User: The target is an Asp23/Gls24 family envelope stress response protein from Saccharopolyspora, possibly a single domain of it: MSAPVAEAQDAGERGSLEIDRGVLRKIVEHAASGVPGVARTRRGPSAKLSGPAEELRIRLDLPVSYPEPVRETARAVREAVSEELERLADAGVLNVEVTVSALVPAARRNRVE
The starting design is a 78-residue minibinder: QLLFEEGEVKLLEEEEGGSIYLFLRKSGDDIEAEFDIIDDDDVIRVPGFVYDPETGLFTFPENPDKPWSLEEILKALQ

Predicted structure:
Amino acid sequence: MSAPVAEAQDAGERGSLEIDRGVLRKIVEHAASGVPGVARTRRGPSAKLSGPAEELRIRLDLPVSYPEPVRETARAVREAVSEELERLADAGVLNVEVTVSALVPAARRNRVE
Amino acid sequence: QLLFEEGEVKLLEEEEGGSIYLFLRKSGDDIEAEFDIIDDDDVIRVPGFVYDPETGLFTFPENPDKPWSLEEILKALQ
Repeated sequence: MSAPVAEAQDAGERGSLEIDRGVLRKIVEHAASGVPGVARTRRGPSAKLSGPAEELRIRLDLPVSYPEPVRETARAVREAVSEELERLADAGVLNVEVTVSALVPAARRNRVE
Repeated sequence: QLLFEEGEVKLLEEEEGGSIYLFLRKSGDDIEAEFDIIDDDDVIRVPGFVYDPETGLFTFPENPDKPWSLEEILKALQ
């Protein structure tokens, strides 16, 4: 007689599974920083996440380059963030609230007064 | 007559679901302004402007030497 090995227990014993919020935050911030129209600043985009991994609510402070269209940039950021969270963490996004933390002029280092 | 008290002002409504709102709030001697863009089910917030009712212009603290007209801001928020 061999003892059975309980390898898997469906539901109940793991009533809540939480993904490391720091990892999710880094995914969000990295994804946002790669979108055209997001300004390159010293700190970059900053995110705060709440809710379960399947229904994340994201507050994102986003530096935007002008004259890039703010609305279009934010839409592209939301798409990139949702796609990367799903791909990398199997996480779902309920909404993304964007706060424009800065309107930064496009860099023109060779212009001198 | 326009009154500059705390409140919501709807600035622009587009046929395909975009709306821009202006919120004005007194803070000491300043009138703070925030522009909110309703984009589908999400909100894009652009806080941090200071409104000057005498000139009708807005300034952003990061670049106080450049006053913004409402029209300039609305173009930037598209």
How does it sit?

Advisor: Every structure and outcome here is a computed prediction, not a measurement. The binder's fourth strand pairs with a target strand, R45 bonding backbone to backbone with target V98 and V100. Binder I44 rests against target R71, A74 and V98, while binder E14, D39 and D42 form salt bridges with R71, R75 and R78 on the target's helix. The binder's C-terminus meets target V70 and R71, and its aromatic residues lie against target Y66, A102 and L103.

User: Would V43→I with L77→P be a gain or a loss for binding?

Advisor: Neither, as predicted. I43 gains backbone bonds to target V96 and V98, but P77 leaves target V70, and nearby backbone bonds disappear. The effects may cancel. The starting design remains the current lead.

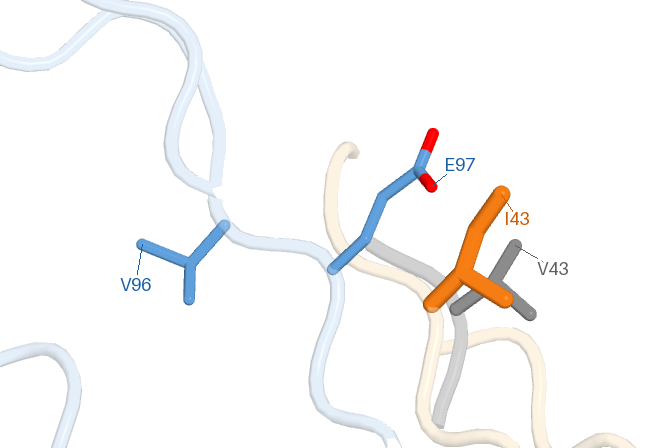
V43→I near target V96 and E97, with the old side chain gray, the new one orange and target residues blue. Only one of the repeated predictions is pictured each time, with dashes for its possible hydrogen bonds; the text follows the consensus of the predictions, so the two can differ.

User: Would R45→K likely compromise the binder's hold?

Advisor: Unlikely; the predicted hold stays about the same. Lysine keeps the strand pairing and positive charge, and forms a salt bridge with target E97. It seems a fair substitute, but is not carried forward.

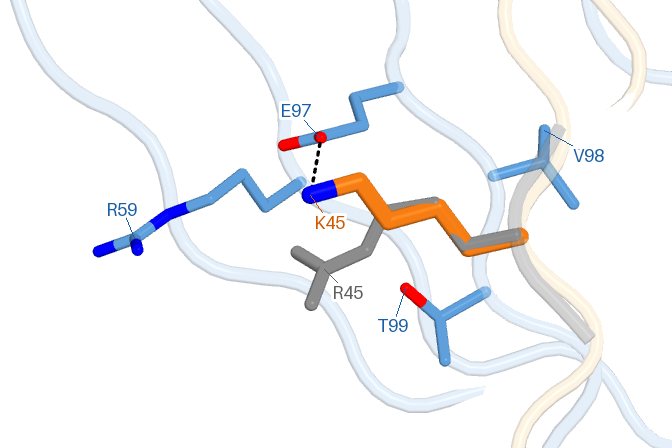
R45→K with target R59, E97, V98 and T99.

User: Would A76→N make the binder better?

Advisor: Probably, yes. Alanine offers only a backbone bond to target V70. Asparagine keeps it, and its amide also reaches the backbone of target P67 and E68, plausibly securing that loop. Elsewhere, binder R45 pairs with target E97, K66 meets target Y66, and L77 bonds to target R71's backbone. This becomes the current lead.

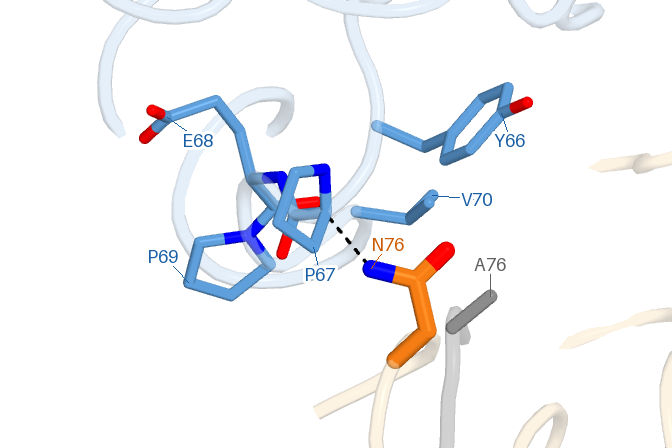
A76→N beside target Y66, P67, E68, P69 and V70.

User: Is V43→E with K66→S harmful or helpful to the complex?

Advisor: Harmful, by prediction, so both are dropped. Position 43 keeps its backbone bond to target V98, but the short serine loses target Y66. The binder's C-terminus also loses backbone bonds to target R71 and E72.

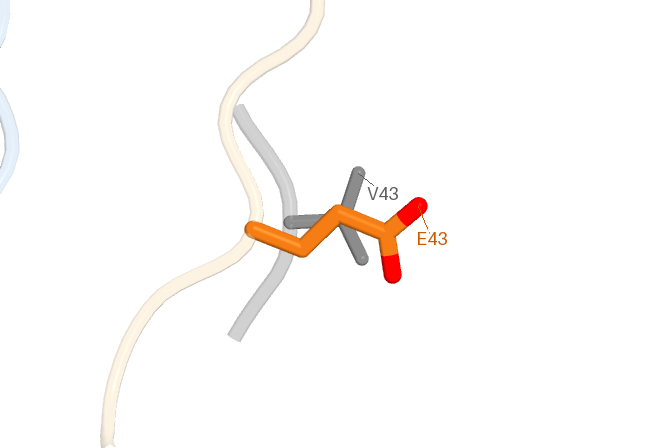
V43→E, with no target residue close enough to be drawn.

User: Could I44→Y with R45→Q cost the binder some grip?

Advisor: Yes, the modelled grip loosens. Tyrosine keeps isoleucine's contacts and adds target R75. Glutamine hydrogen-bonds to target T99 but forfeits the salt bridge to E97, and binder K66 leaves target Y66. Either lost charge or added bulk could be responsible. The current lead stands.

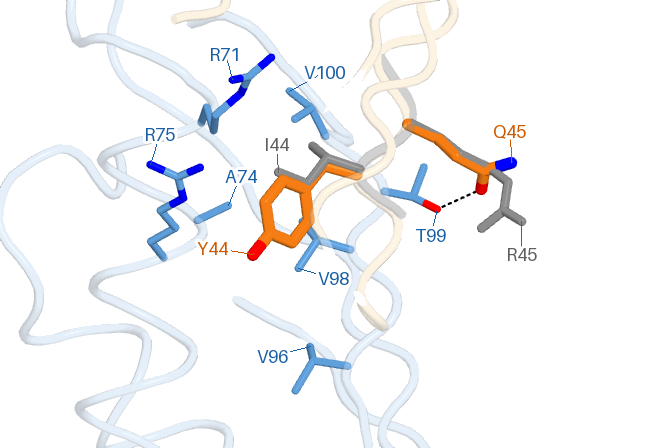
I44→Y and R45→Q among target R71, A74, R75, V98 and T99.

User: How does D39→N with R45→D alter recognition of the target?

Advisor: Predicted recognition worsens sharply, and neither is kept. Position 39 loses its salt bridge to target R75, and position 45 its bridge to target E97. The strand pairing survives, but aspartate now sits near an acidic partner, where repulsion may add to the damage.

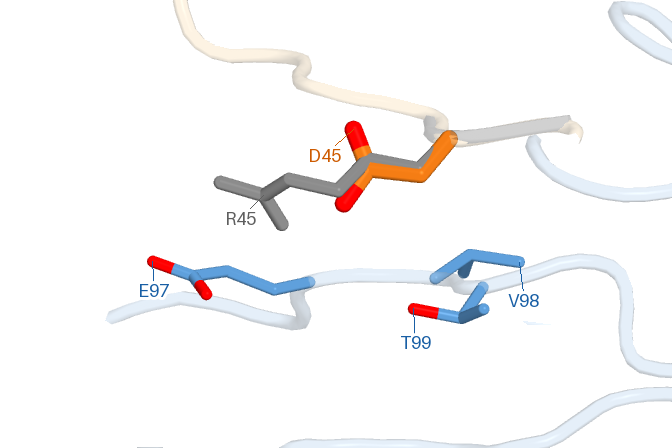
R45→D with target E97, V98 and T99.

User: Would E14→K with F60→H be a gain or a loss?

Advisor: Neither is predicted, so the current lead stays. In that design E14 has no lasting target contact, and lysine makes none either. Histidine's ring lies against target L103 as phenylalanine's does.

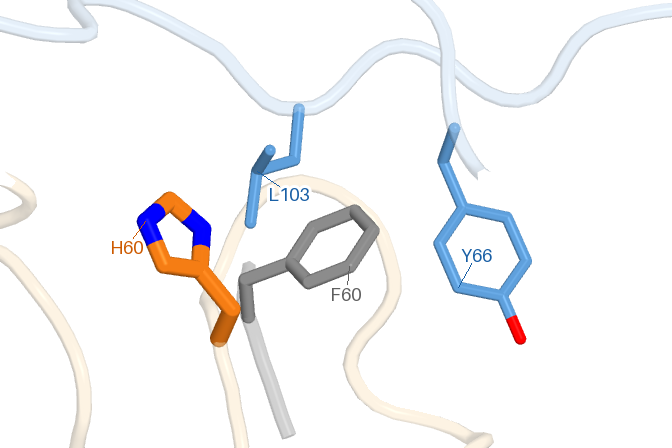
F60→H near target Y66 and L103.

User: Would P61→K with E62→D likely compromise the hold?

Advisor: Unlikely; the hold would probably tighten. Neither old loop residue engages the target consistently, nor does K61, and D62 only grazes target A102. These contacts do not explain the gain, though removing proline might let the loop settle differently. Both mutations enter the current lead.

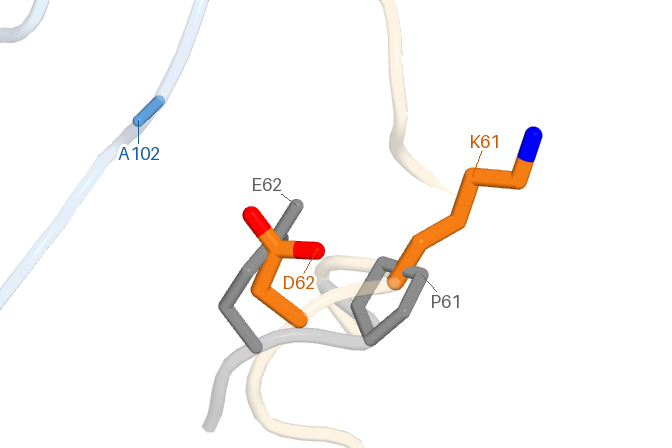
P61→K and E62→D near target A102.

User: Would I44→T make the binder better?

Advisor: Probably not; it looks unchanged and is set aside. The smaller threonine keeps target A74 and V98, gives up R71 and hydrogen-bonds to R78. Binder D39 gains a salt bridge to target R71, so polar contacts may offset the lost packing.

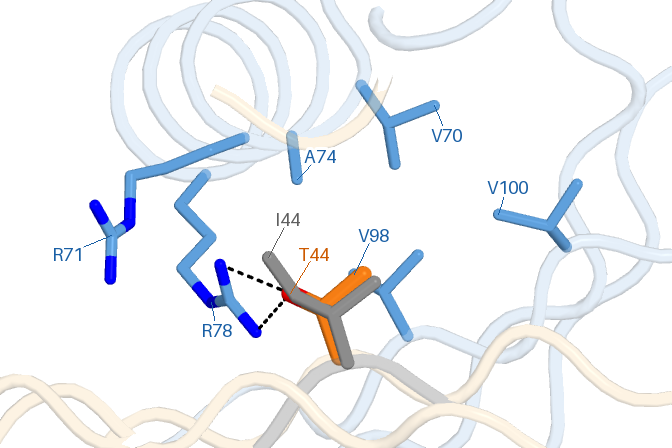
I44→T among target V70, R71, A74, R78, V98 and V100.

User: Is K66→R with L77→Q harmful or helpful?

Advisor: Harmful in the prediction, and neither is kept. Arginine preserves the charge but only brushes target Y66. Glutamine loses leucine's contact with target V70 and its backbone bond to R71. A polar side chain may suit that valine poorly, though the mutations are not separated.

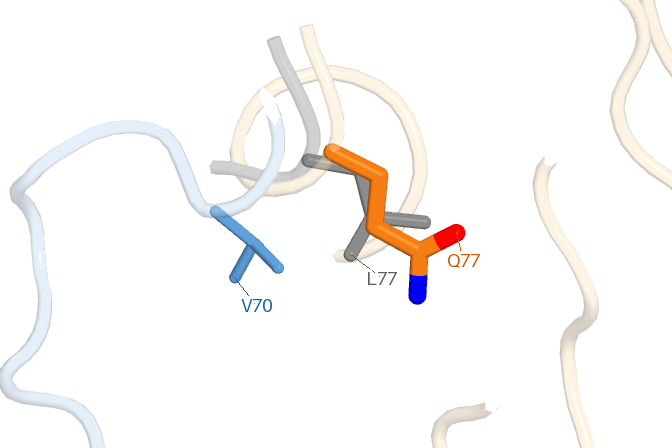
L77→Q near target V70.

User: Could D42→A with K66→E cost the binder some grip?

Advisor: Yes, the grip is expected to loosen. Alanine still touches target R78 but cannot form a salt bridge, and glutamate loses target Y66. The binder's C-terminal backbone bonds to target R71 and E72 also go. The current lead is unchanged.

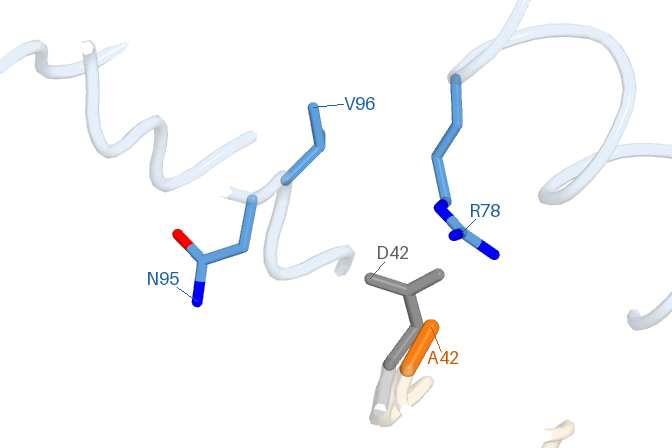
D42→A with target R78, N95 and V96.

User: How does E13→R with K66→H alter recognition?

Advisor: Computed recognition worsens, so both are discarded. Position 13 makes no lasting target contact either way. Histidine loses target Y66, and binder L77 loses its bond to target R71. Lysine's long, flexible chain may fit the tyrosine ring especially well.

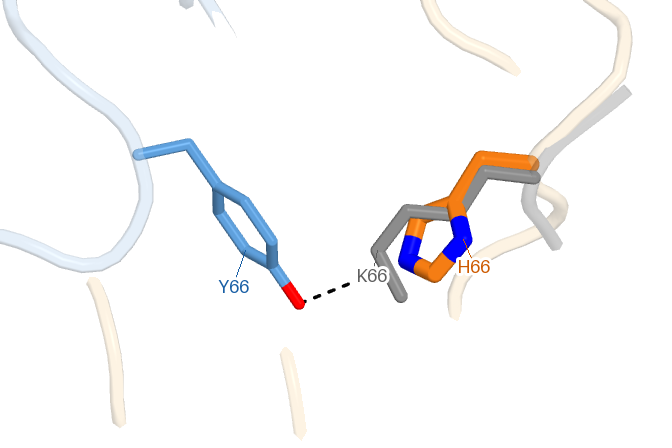
K66→H near target Y66.

User: Would F49→Y with D62→N be a gain or a loss?

Advisor: A predicted loss, leaving the current lead in place. Tyrosine meets target L103 as phenylalanine does, while asparagine loses the faint contact with target A102. Binder K66 also leaves target Y66, although N76 now touches it. The cause is unclear.

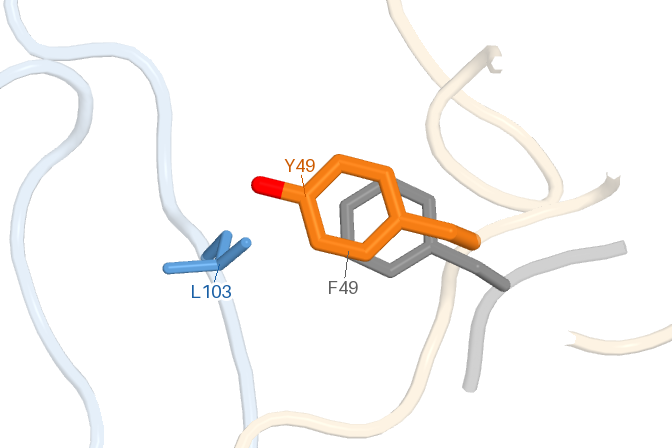
F49→Y beside target L103.

User: Would R45→Q with L77→Y likely compromise the hold?

Advisor: Yes, likely by a large margin, and neither is kept. Glutamine again trades the salt bridge with target E97 for a hydrogen bond to T99. Tyrosine still touches target V70, but binder positions 77 and 78 lose backbone bonds to target R71 and E72, and I37 leaves target R71. The larger ring may displace the binder's tail.

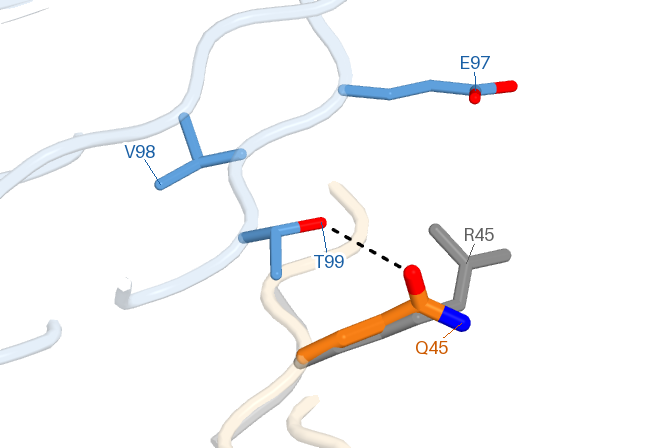
R45→Q with target E97, V98 and T99.

User: Would G18→V with F60→H make the binder better?

Advisor: Probably, yes. Glycine scarcely reaches target R71, whereas valine supplies a side chain to rest against it. H60 keeps target L103 and gives up A102, while binder D62 settles against that alanine and bonds to L103's backbone. F60→H was in an earlier neutral pair, which hints at valine's contribution without isolating it. Both join the current lead.

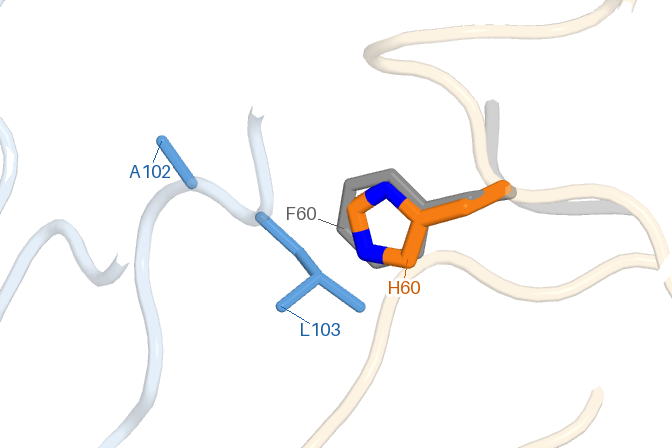
F60→H with target A102 and L103.

User: Is D42→Q with I44→T harmful or helpful?

Advisor: Neither; it is predicted to be roughly neutral and is not adopted. Glutamine replaces the salt bridge to target R78 with a hydrogen bond. Threonine again leaves target R71 and bonds to R78, while binder D40 gains a salt bridge to target R75. These new bonds may compensate.

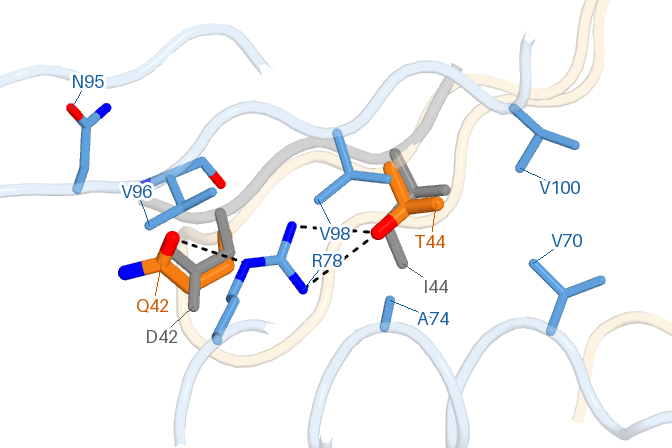
D42→Q and I44→T among target V70, A74, R78, V96 and V98.

User: Which design is best overall?

Advisor: The one carrying G18→V, F60→H, P61→K, E62→D and A76→N: QLLFEEGEVKLLEEEEGVSIYLFLRKSGDDIEAEFDIIDDDDVIRVPGFVYDPETGLFTHKDNPDKPWSLEEILKNLQ
Its predicted binding is far better than the starting design's, and its interface is modelled with confidence.

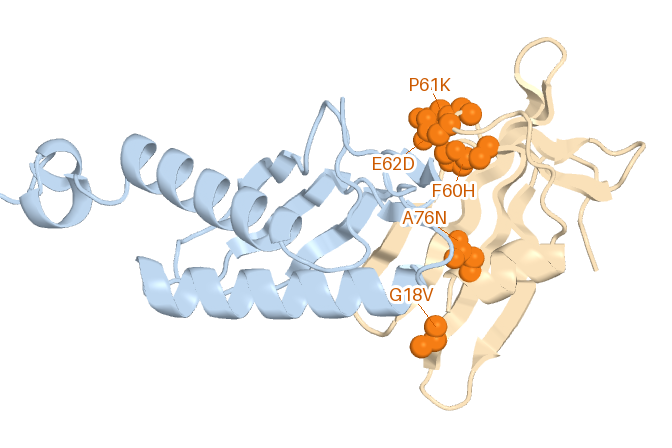
The whole final complex, with the target pale blue, the binder pale orange and side chains that differ from the start as orange spheres.

User: What does this target want from a binder?

Advisor: The predictions favor a strand paired with target V98 and V100, with arginine or lysine at binder position 45 facing target E97. Along the target's helix, they favor valine at binder 18 and isoleucine at 37 against R71, isoleucine or threonine at 44, and an acid or hydrogen-bonding side chain at 42 for R78.

Around target Y66 to E72, they favor binder N76 for backbone hydrogen bonds, L77 against V70, Q78's backbone free to bond, and K66 against Y66. Rings at binder 49 and 60 cover target L103, with K61 and D62 in the adjoining loop.

They argue against losing the positive charge at binder 45, replacing K66, or putting glutamine or tyrosine at 77. Those warnings all come from paired mutations, so they are less certain than the predicted benefit of A76→N, which is seen on its own.